# Designing a minibinder against a DinB-like protein

The target is a bacterial DinB-like domain-containing protein, and the sequence used here may cover just one domain of it.

Target sequence: MSLPLVKHYCDILEITPSMLNTWLIEMPDDVIRQNEGGDTWRPIDIVGHLIHNEETDWLPRIQIIMGSGEDKNFEPFDRMAQFQRFKGFSLVELLNMFSSLRFRNVREIRKLNLTERDLEQEGIHPAFGRVTLRQLLAAYVVHDQTHIYQIARCVSYPLRDEVGPWNDYLKILNQN

The binder is a helical miniprotein of 64 residues.

Starting binder: SELEEILTARGKKILEMLAEPAQYAKDTGDTKAYEFFKKNMELVAKEGNQRVWDFRLELLAAIQ

In silico complex, binder last:
Amino acid sequence: MSLPLVKHYCDILEITPSMLNTWLIEMPDDVIRQNEGGDTWRPIDIVGHLIHNEETDWLPRIQIIMGSGEDKNFEPFDRMAQFQRFKGFSLVELLNMFSSLRFRNVREIRKLNLTERDLEQEGIHPAFGRVTLRQLLAAYVVHDQTHIYQIARCVSYPLRDEVGPWNDYLKILNQN
Amino acid sequence: SELEEILTARGKKILEMLAEPAQYAKDTGDTKAYEFFKKNMELVAKEGNQRVWDFRLELLAAIQ
């Protein structure tokens, strides 16, 4: 028996692969390889980042919290790993790596049959200190959304000088 | 060539990664997920062939 909250989060997490595929697969290559100015990431780098999270962040940290070991410290996450790891990969390759990892990870979370007591168990984040499994699962869901927004900024940015009088109105174009 | 082998090996690896959740979806009656992964396996295979072909065209252009 799964908690309704956990089922809801897992259902949301499973949507992200098809949403990203539908959104990005038809975009021109130059769009998915263009950032939002300065030293910012490109959409393809953001997908690579999501892959690295799926392998080294969310599920491993959940397993640390739920495991029997006494050491609840999370390993530091390498936020920049995607740049070297995925040189030469296409967006189709990265989206499908992400899709396969996300489905596997959500399946593993559902198998844990998490209880309300489990959600209060804690791990130690290298930057935030003590965090609960409840918080980690919510962060997992919201993390997708923050990177979806980041991609949306990248897609919008090339049109910043084309929107005319809408420039100051469209908040997504006013990132400092 | 070595580049063609790398592109082929990468594509095969990704197809293997997709085949597992595709089979799991089929076995559990999740038709939506099954169709999603099946379609994506087709896309990966199609793109792999195209990248090998594009590399061959680049070689021809370089020797002209």
């Amino acid at each position: 028996m799964s908690l309704p909250l956990v089922k809801h989060y897992c259902d949301i997490l499973e949507i992200t692969p098809s949403m990203l595929n539908t959104w990005l697969i038809e975009m021109p290559d130059d769009v998915i390889r263009q950032n939002e100015g300065g030293d910012t990431w490109r959409p393809i780098d953001i997908v690579g980042h999501l892959i690295h999270n799926e392998e080294t962040d969310w599920l491993p940290r959940i397993q640390i919290i739920m495991g029997s070991g006494e050491d609840k410290n999370f390993e530091p996450f390498d936020r920049m790993a995607q740049f070297q790891r995925f040189k030469g990969f296409s967006l189709v390759e990265l989206l499908n790596m992400f899709s396969s990892l996300r489905f596997r990870n959500v399946r593993e979370i559902r198998k844990l049959n998490l209880t309300e007591r489990d959600l209060e168990q804690e791990g130690i984040h290298p930057a935030f200190g003590r965090v609960t499994l409840r918080q980690l699962l919510a962060a997992y869901v919201v993390h997708d959304q923050t990177h979806i927004y980041q991609i949306a900024r990248c897609v919008s940015y090339p049109l910043r000088d084309e929107v005319g009088p809408w420039n100051d109105y469209l908040k997504i174009l006013n990132q400092n | 060539s070595e580049l063609e082998e790398i592109l082929t090996a990468r594509g095969k690896k990704i197809l293997e990664m997709l085949a597992e959740p595709a089979q799991y979806a089929k076995d559990t009656g999740d038709t939506k997920a099954y169709e999603f992964f099946k379609k994506n396996m087709e896309l990966v295979a199609k793109e792999g062939n195209q990248r090998v072909w594009d590399f061959r065209l680049e070689l021809l252009a370089a020797i002209q």

The site centres on a target helix running through Val92, Glu93, Asn96, Ser100, Phe103 and Arg107. It is flanked by a loop containing Gly88 to Ser90 and a second helical stretch around Asn21. The binder meets this surface mainly with its first two helices.

All structures and outcomes here are computed predictions, with no experiment to confirm them. Each candidate makes one substitution in the best design so far, called the reference, and is compared with it.

## Candidate 1: Phe37 to Arg

Phe37, in the binder's second helix, rests against target Ser99 and Phe103. As a result of changing it to Arg, predicted affinity falls sharply.

The variant has no reliably modelled binding position. A flexible, charged side chain is probably a poor replacement for a ring lying against another ring. The starting design remains the reference.

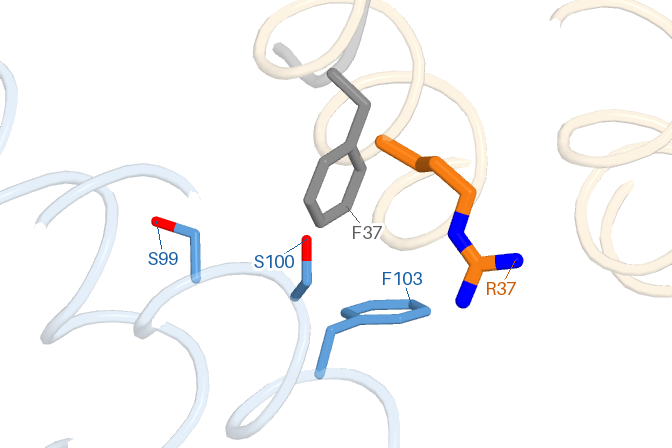
Binder Phe37 to Arg, with the old side chain in gray, the new one in orange, and target Ser99, Ser100 and Phe103 in blue. In every panel, a dashed line is a polar contact in that particular model; a bond that most other predictions lack is treated as absent in the text.

## Candidate 2: Glu42 to Lys

Glu42, also in the second helix, has no lasting contact with the target. If we introduce Lys here, we see much looser predicted binding.

The placement of the binder becomes uncertain, and the contacts do not explain why. Reversing a charge might disturb the binder's own helices or its overall electrostatics. Glu42 stays.

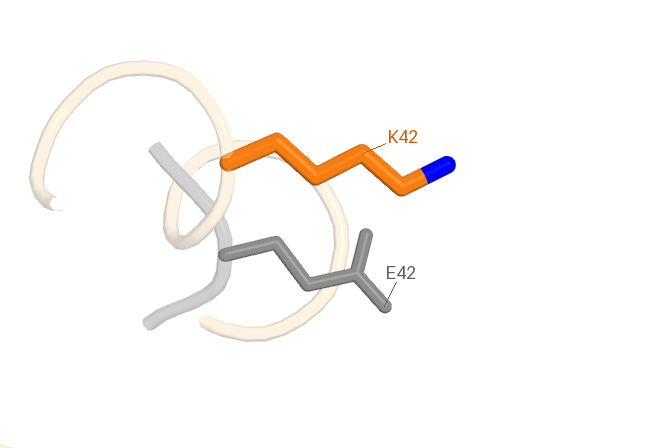
Binder Glu42 to Lys, with no target residue near enough to draw.

## Candidate 3: Asn40 to Phe

Binder Asn40 hydrogen-bonds to target Asn21 and lies against Asn96. The Phe variant is predicted to bind far less tightly than the reference.

No dependable complex emerges. Phe cannot make the hydrogen bond, and its ring is likely too bulky for this polar spot, so Asn40 is retained.

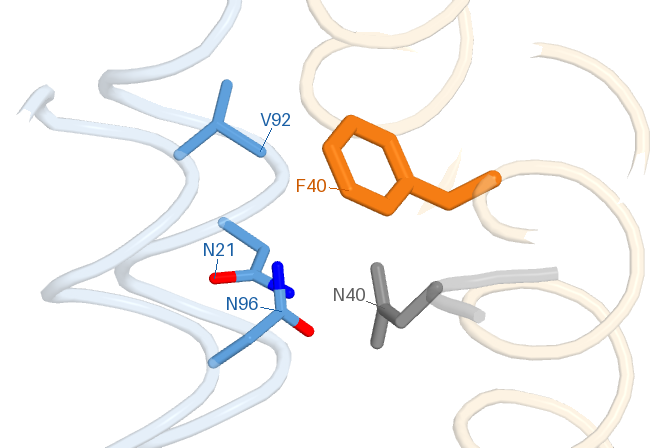
Binder Asn40 to Phe, laid onto the earlier design's pose beside target Asn21, Val92 and Asn96.

## Candidate 4: Glu20 to Asp

Glu20, in the binder's first helix, forms a salt bridge with target Arg107. Carrying Asp instead, the binder underperforms the reference in predicted binding by a wide margin.

Its position on the target is no longer well defined. Asp keeps the charge but is one methylene shorter, which suggests that reach matters here. The reference is unchanged.

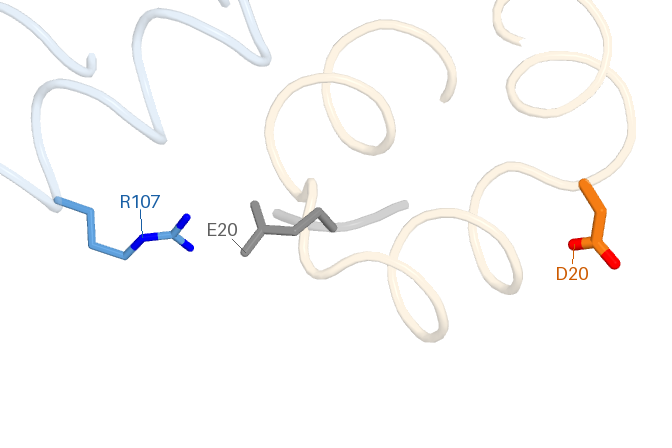
Binder Glu20 to Asp, laid onto the earlier design's pose near target Arg107.

## Candidate 5: Arg10 to Lys

Arg10, in the first helix, hydrogen-bonds to the backbone of target Gly88, touches Phe89 and forms a salt bridge with Glu93. With the change to Lys, computed affinity decreases.

Lys keeps all these contacts, and new hydrogen bonds even appear from the binder's Met17 backbone to target Ser100 and from binder Asn40 to target Asn96. The contacts therefore do not account for the loss, though arginine's broad guanidinium group may hold the loop and Glu93 together better than a single amine. Arg10 stays.

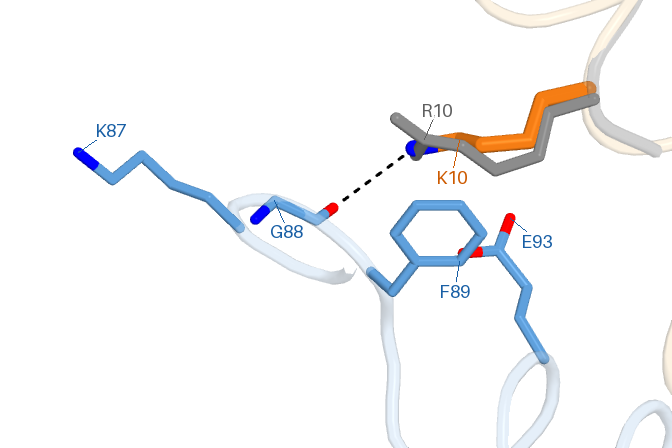
Binder Arg10 to Lys, with target Lys87, Gly88, Phe89 and Glu93.

## Candidate 6: Met17 to Ile

Met17, in the first helix, nestles against target Met97 and Leu101. If we put Ile in its place, we see far weaker predicted binding.

The modelled binder finds no convincing position. Both residues are hydrophobic, but Ile is shorter and branches next to the backbone, so it may not fit where flexible Met does. Met17 is kept.

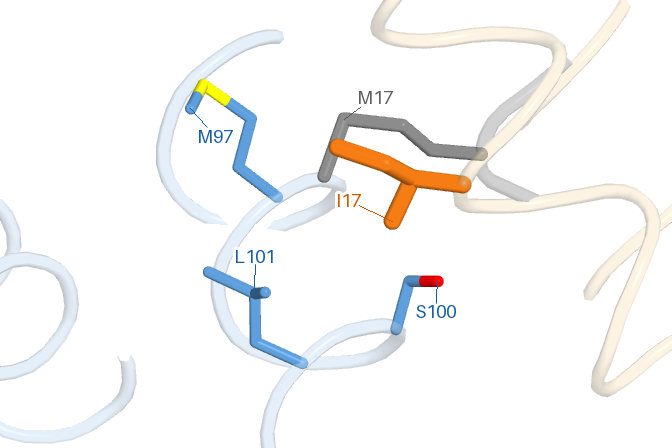
Binder Met17 to Ile, with target Met97, Ser100 and Leu101.

## Candidate 7: Leu43 to Ile

Leu43, in the second helix, only grazes target Val92. The Ile variant is predicted to bind more tightly than the reference.

Ile43 sits against both Val92 and Ile25 of the target, while binder Met17 gains contact with Ser100, including a backbone hydrogen bond. Moving the branch point apparently gives a better fit to this small hydrophobic patch. This candidate becomes the reference.

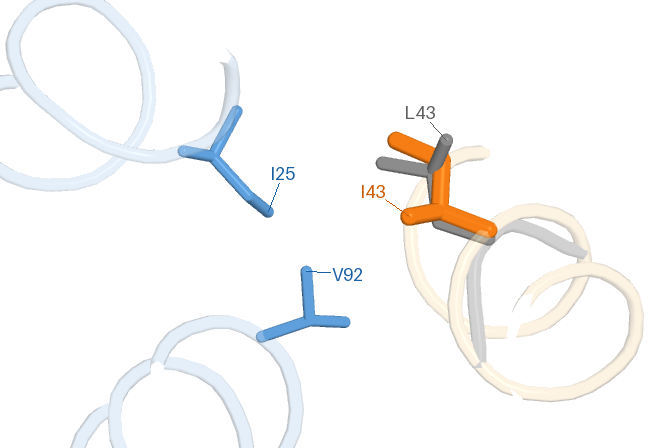
Binder Leu43 to Ile, with target Ile25 and Val92.

## Candidate 8: Leu7 to Glu

Leu7, early in the first helix, makes no consistent contact with the target. With Glu here, the binder greatly outperforms the reference in predicted binding.

Glu7 makes no steady contact either. Elsewhere, binder Asn40 gains a hydrogen bond to target Asn96, while Arg51, in the binder's third helix, loses its bonds to target Gly88 and Glu93. These shifts do not readily explain so large a gain, and the effect may be indirect, through how the binder's helices settle. Glu7 joins Ile43 in the reference.

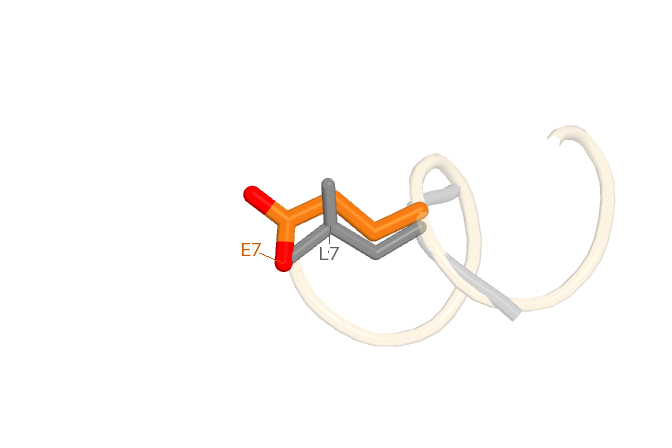
Binder Leu7 to Glu, with no target residue within drawing range.

## Candidate 9: Phe37 to Tyr

Binder Phe37 lies against target Ser99 and Phe103, and Tyr adds a hydroxyl to its ring. As a result of this substitution, predicted affinity drops steeply.

Tyr37 only brushes Phe103. Binder Pro21 and Tyr24 now contact that ring, and the hydrogen bond from Asn40 to target Asn96 disappears. Together with the Arg variant, this suggests that the spot tolerates neither extra length nor a polar tip. Phe37 stays.

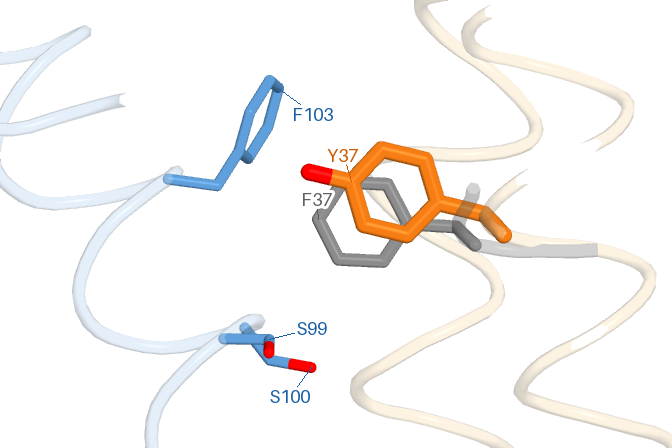
Binder Phe37 to Tyr, with target Ser99, Ser100 and Phe103.

## Candidate 10: Glu20 to Asp

Binder Glu20 still pairs with target Arg107, now in a reference containing Glu7 and Ile43. If we introduce Asp in this background, we see much looser predicted binding.

Once more the binder cannot be placed with confidence. The same result in two backgrounds supports the inference that this acid needs its full length. Glu20 is retained.

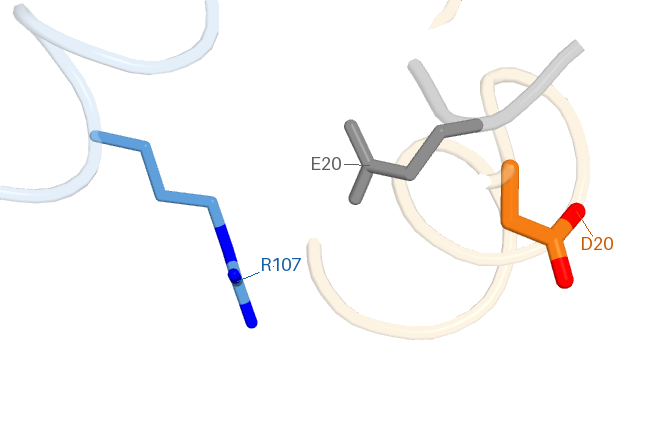
Binder Glu20 to Asp, with target Arg107.

## Candidate 11: Ile14 to Leu

Ile14, in the first helix, leans on target Glu93 and Met97. The Leu variant is expected to bind far less tightly than the reference.

Leu14 keeps both contacts and adds Asn96, but binder Arg10 loses its hydrogen bond to target Gly88 and its close packing against Glu93. The altered shape probably nudges the helix and unseats Arg10, so an added contact can carry a cost one turn away. Ile14 stays.

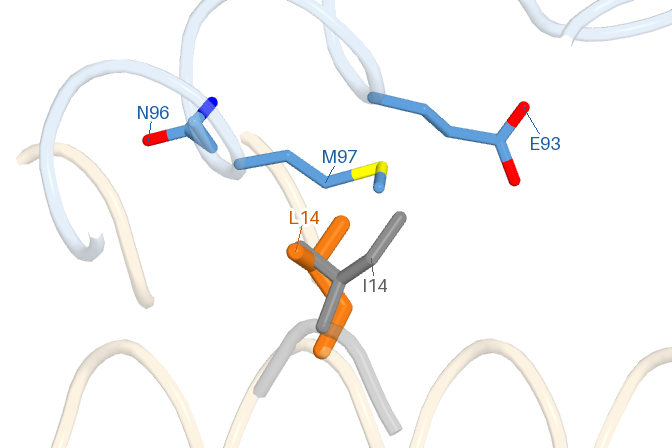
Binder Ile14 to Leu, with target Glu93, Asn96 and Met97.

## Candidate 12: Glu47 to Phe

Glu47, in the second helix, hydrogen-bonds to target Ser90 and touches Val92, while lying near the like charge of Glu93. Carrying Phe here, the binder falls far short of the reference in predicted binding.

Phe47 keeps only the Val92 contact. The hydrogen bond seems to be worth more than relief from the charge repulsion, and Glu47 is kept.

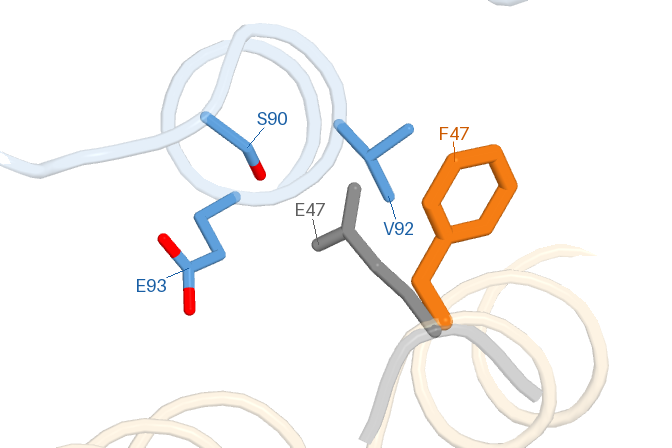
Binder Glu47 to Phe, with target Ser90, Val92 and Glu93.

## Candidate 13: Pro21 to Asp

Binder Pro21 sits within the first helix, against target Ser100. As a result of replacing it with Asp, predicted affinity increases.

Asp21 hydrogen-bonds to Ser100, touches Phe103 and forms a salt bridge with Arg104. That target arginine also engages binder Glu20 and the Met17 backbone, and binder Tyr24 meets Phe103. In exchange, Met17 gives up target Met97 and Leu101 and its hydrogen bond to Ser100. The new polar network likely outweighs these losses, and removing proline may also ease the helix. Asp21 enters the reference.

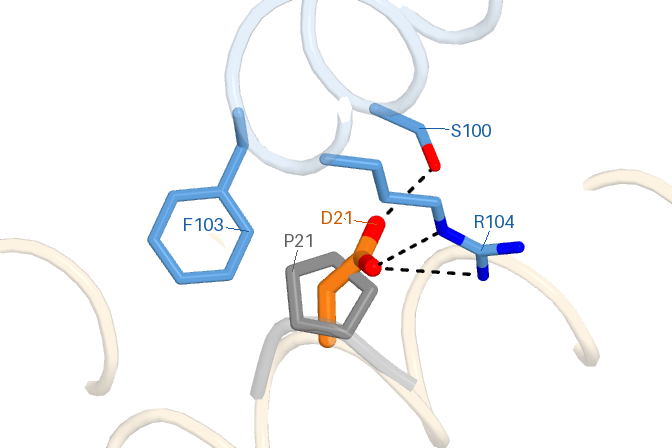
Binder Pro21 to Asp, with target Ser100, Phe103 and Arg104.

## Candidate 14: Lys39 to Arg

Lys39, in the second helix, has no persistent target contact. If we introduce Arg, predicted binding stays about level.

Arg39 also remains clear of the target, and the conserved charge presumably leaves little to change. The reference keeps Lys39.

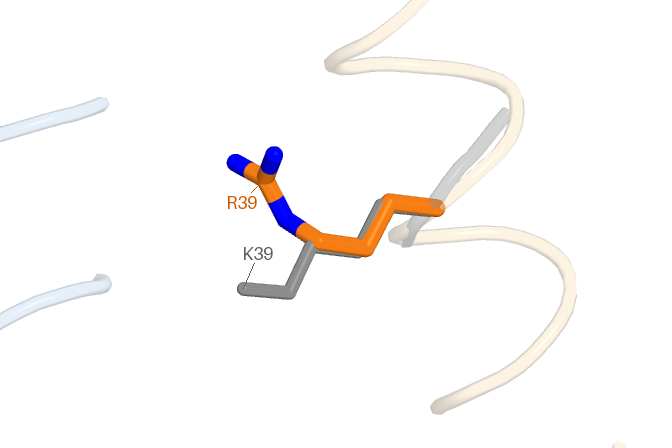
Binder Lys39 to Arg, with no target residue close enough to show.

## Candidate 15: Lys13 to Arg

Lys13, in the first helix, holds no steady contact with the target. The Arg variant is predicted to bind about as tightly as the reference.

Arg13 finds no regular partner, so either basic residue appears to serve. The substitution is not carried forward.

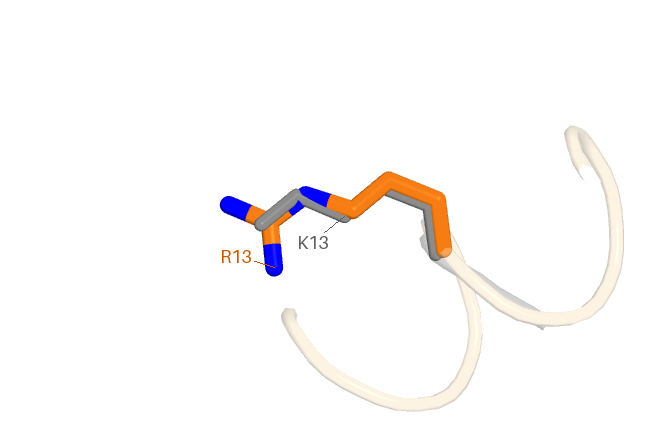
Binder Lys13 to Arg, with no target residue near enough to include.

## Candidate 16: Glu47 to Arg

Binder Glu47 bonds to target Ser90 and touches Val92, close to the negative Glu93. With a positive Arg here, the binder underperforms the reference in predicted binding.

Arg47 touches Val92 but forms no salt bridge with Glu93. Like Phe, it loses the Ser90 hydrogen bond, the likely shared cause of both declines. Glu47 stays.

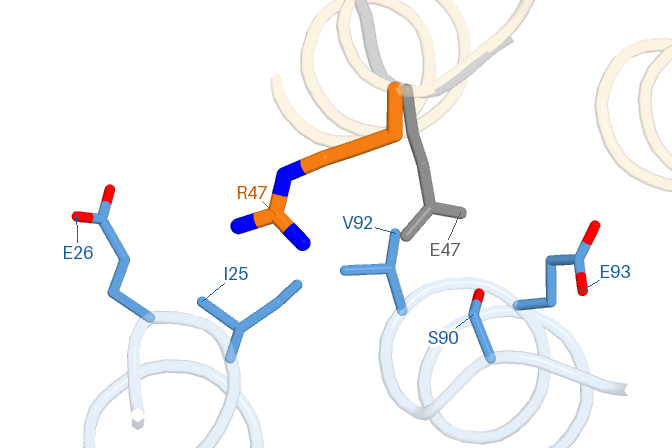
Binder Glu47 to Arg, with target Ile25, Glu26, Ser90, Val92 and Glu93.

## The resulting design

The best design is candidate 13, which combines Leu7 to Glu, Pro21 to Asp and Leu43 to Ile. Its interface is modelled with confidence, and it is predicted to bind far better than the starting binder.

Final binder: SELEEIETARGKKILEMLAEDAQYAKDTGDTKAYEFFKKNMEIVAKEGNQRVWDFRLELLAAIQ

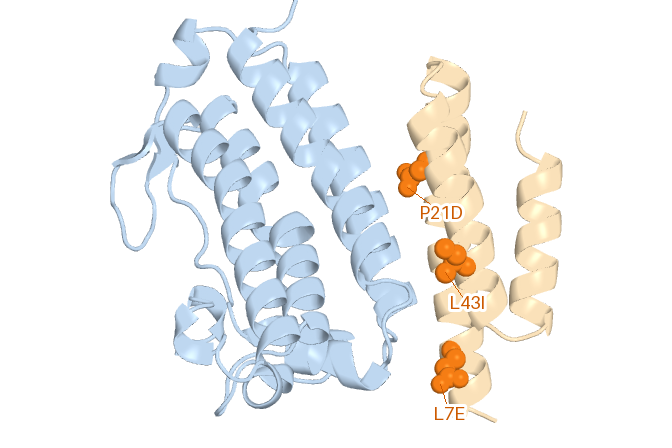
The whole complex, with the target in pale blue, the binder in pale orange and the side chains that differ from the start as orange spheres.

## What this target wants from a binder

On the binder's first helix, the predictions favor Arg10 against the target's Gly88 loop and Glu93, with branched Ile14 and flexible Met17 following it. They also favor a long acid at position 20 and Asp at 21, which both end up paired with target Arg104.

On the second helix, they favor an unadorned Phe37 ring against target Phe103, a small polar Asn40 between Asn21 and Asn96, Ile43 on Ile25 and Val92, and Glu47 bonded to Ser90. Binder Leu18, Tyr24, Ala33, Phe36 and Val44 complete the interface but are untested.

The changes to avoid, by these predictions, are a polar tip at binder position 37, a bulky ring at 40, a shortened acid at 20 and loss of the hydrogen bond at 47. Even conservative swaps at 10, 14 and 17 are costly. Away from the interface, Lys and Arg look interchangeable at 13 and 39, but Glu is strongly favored over Leu at 7 and over Lys at 42, so a position without target contacts should not be assumed neutral.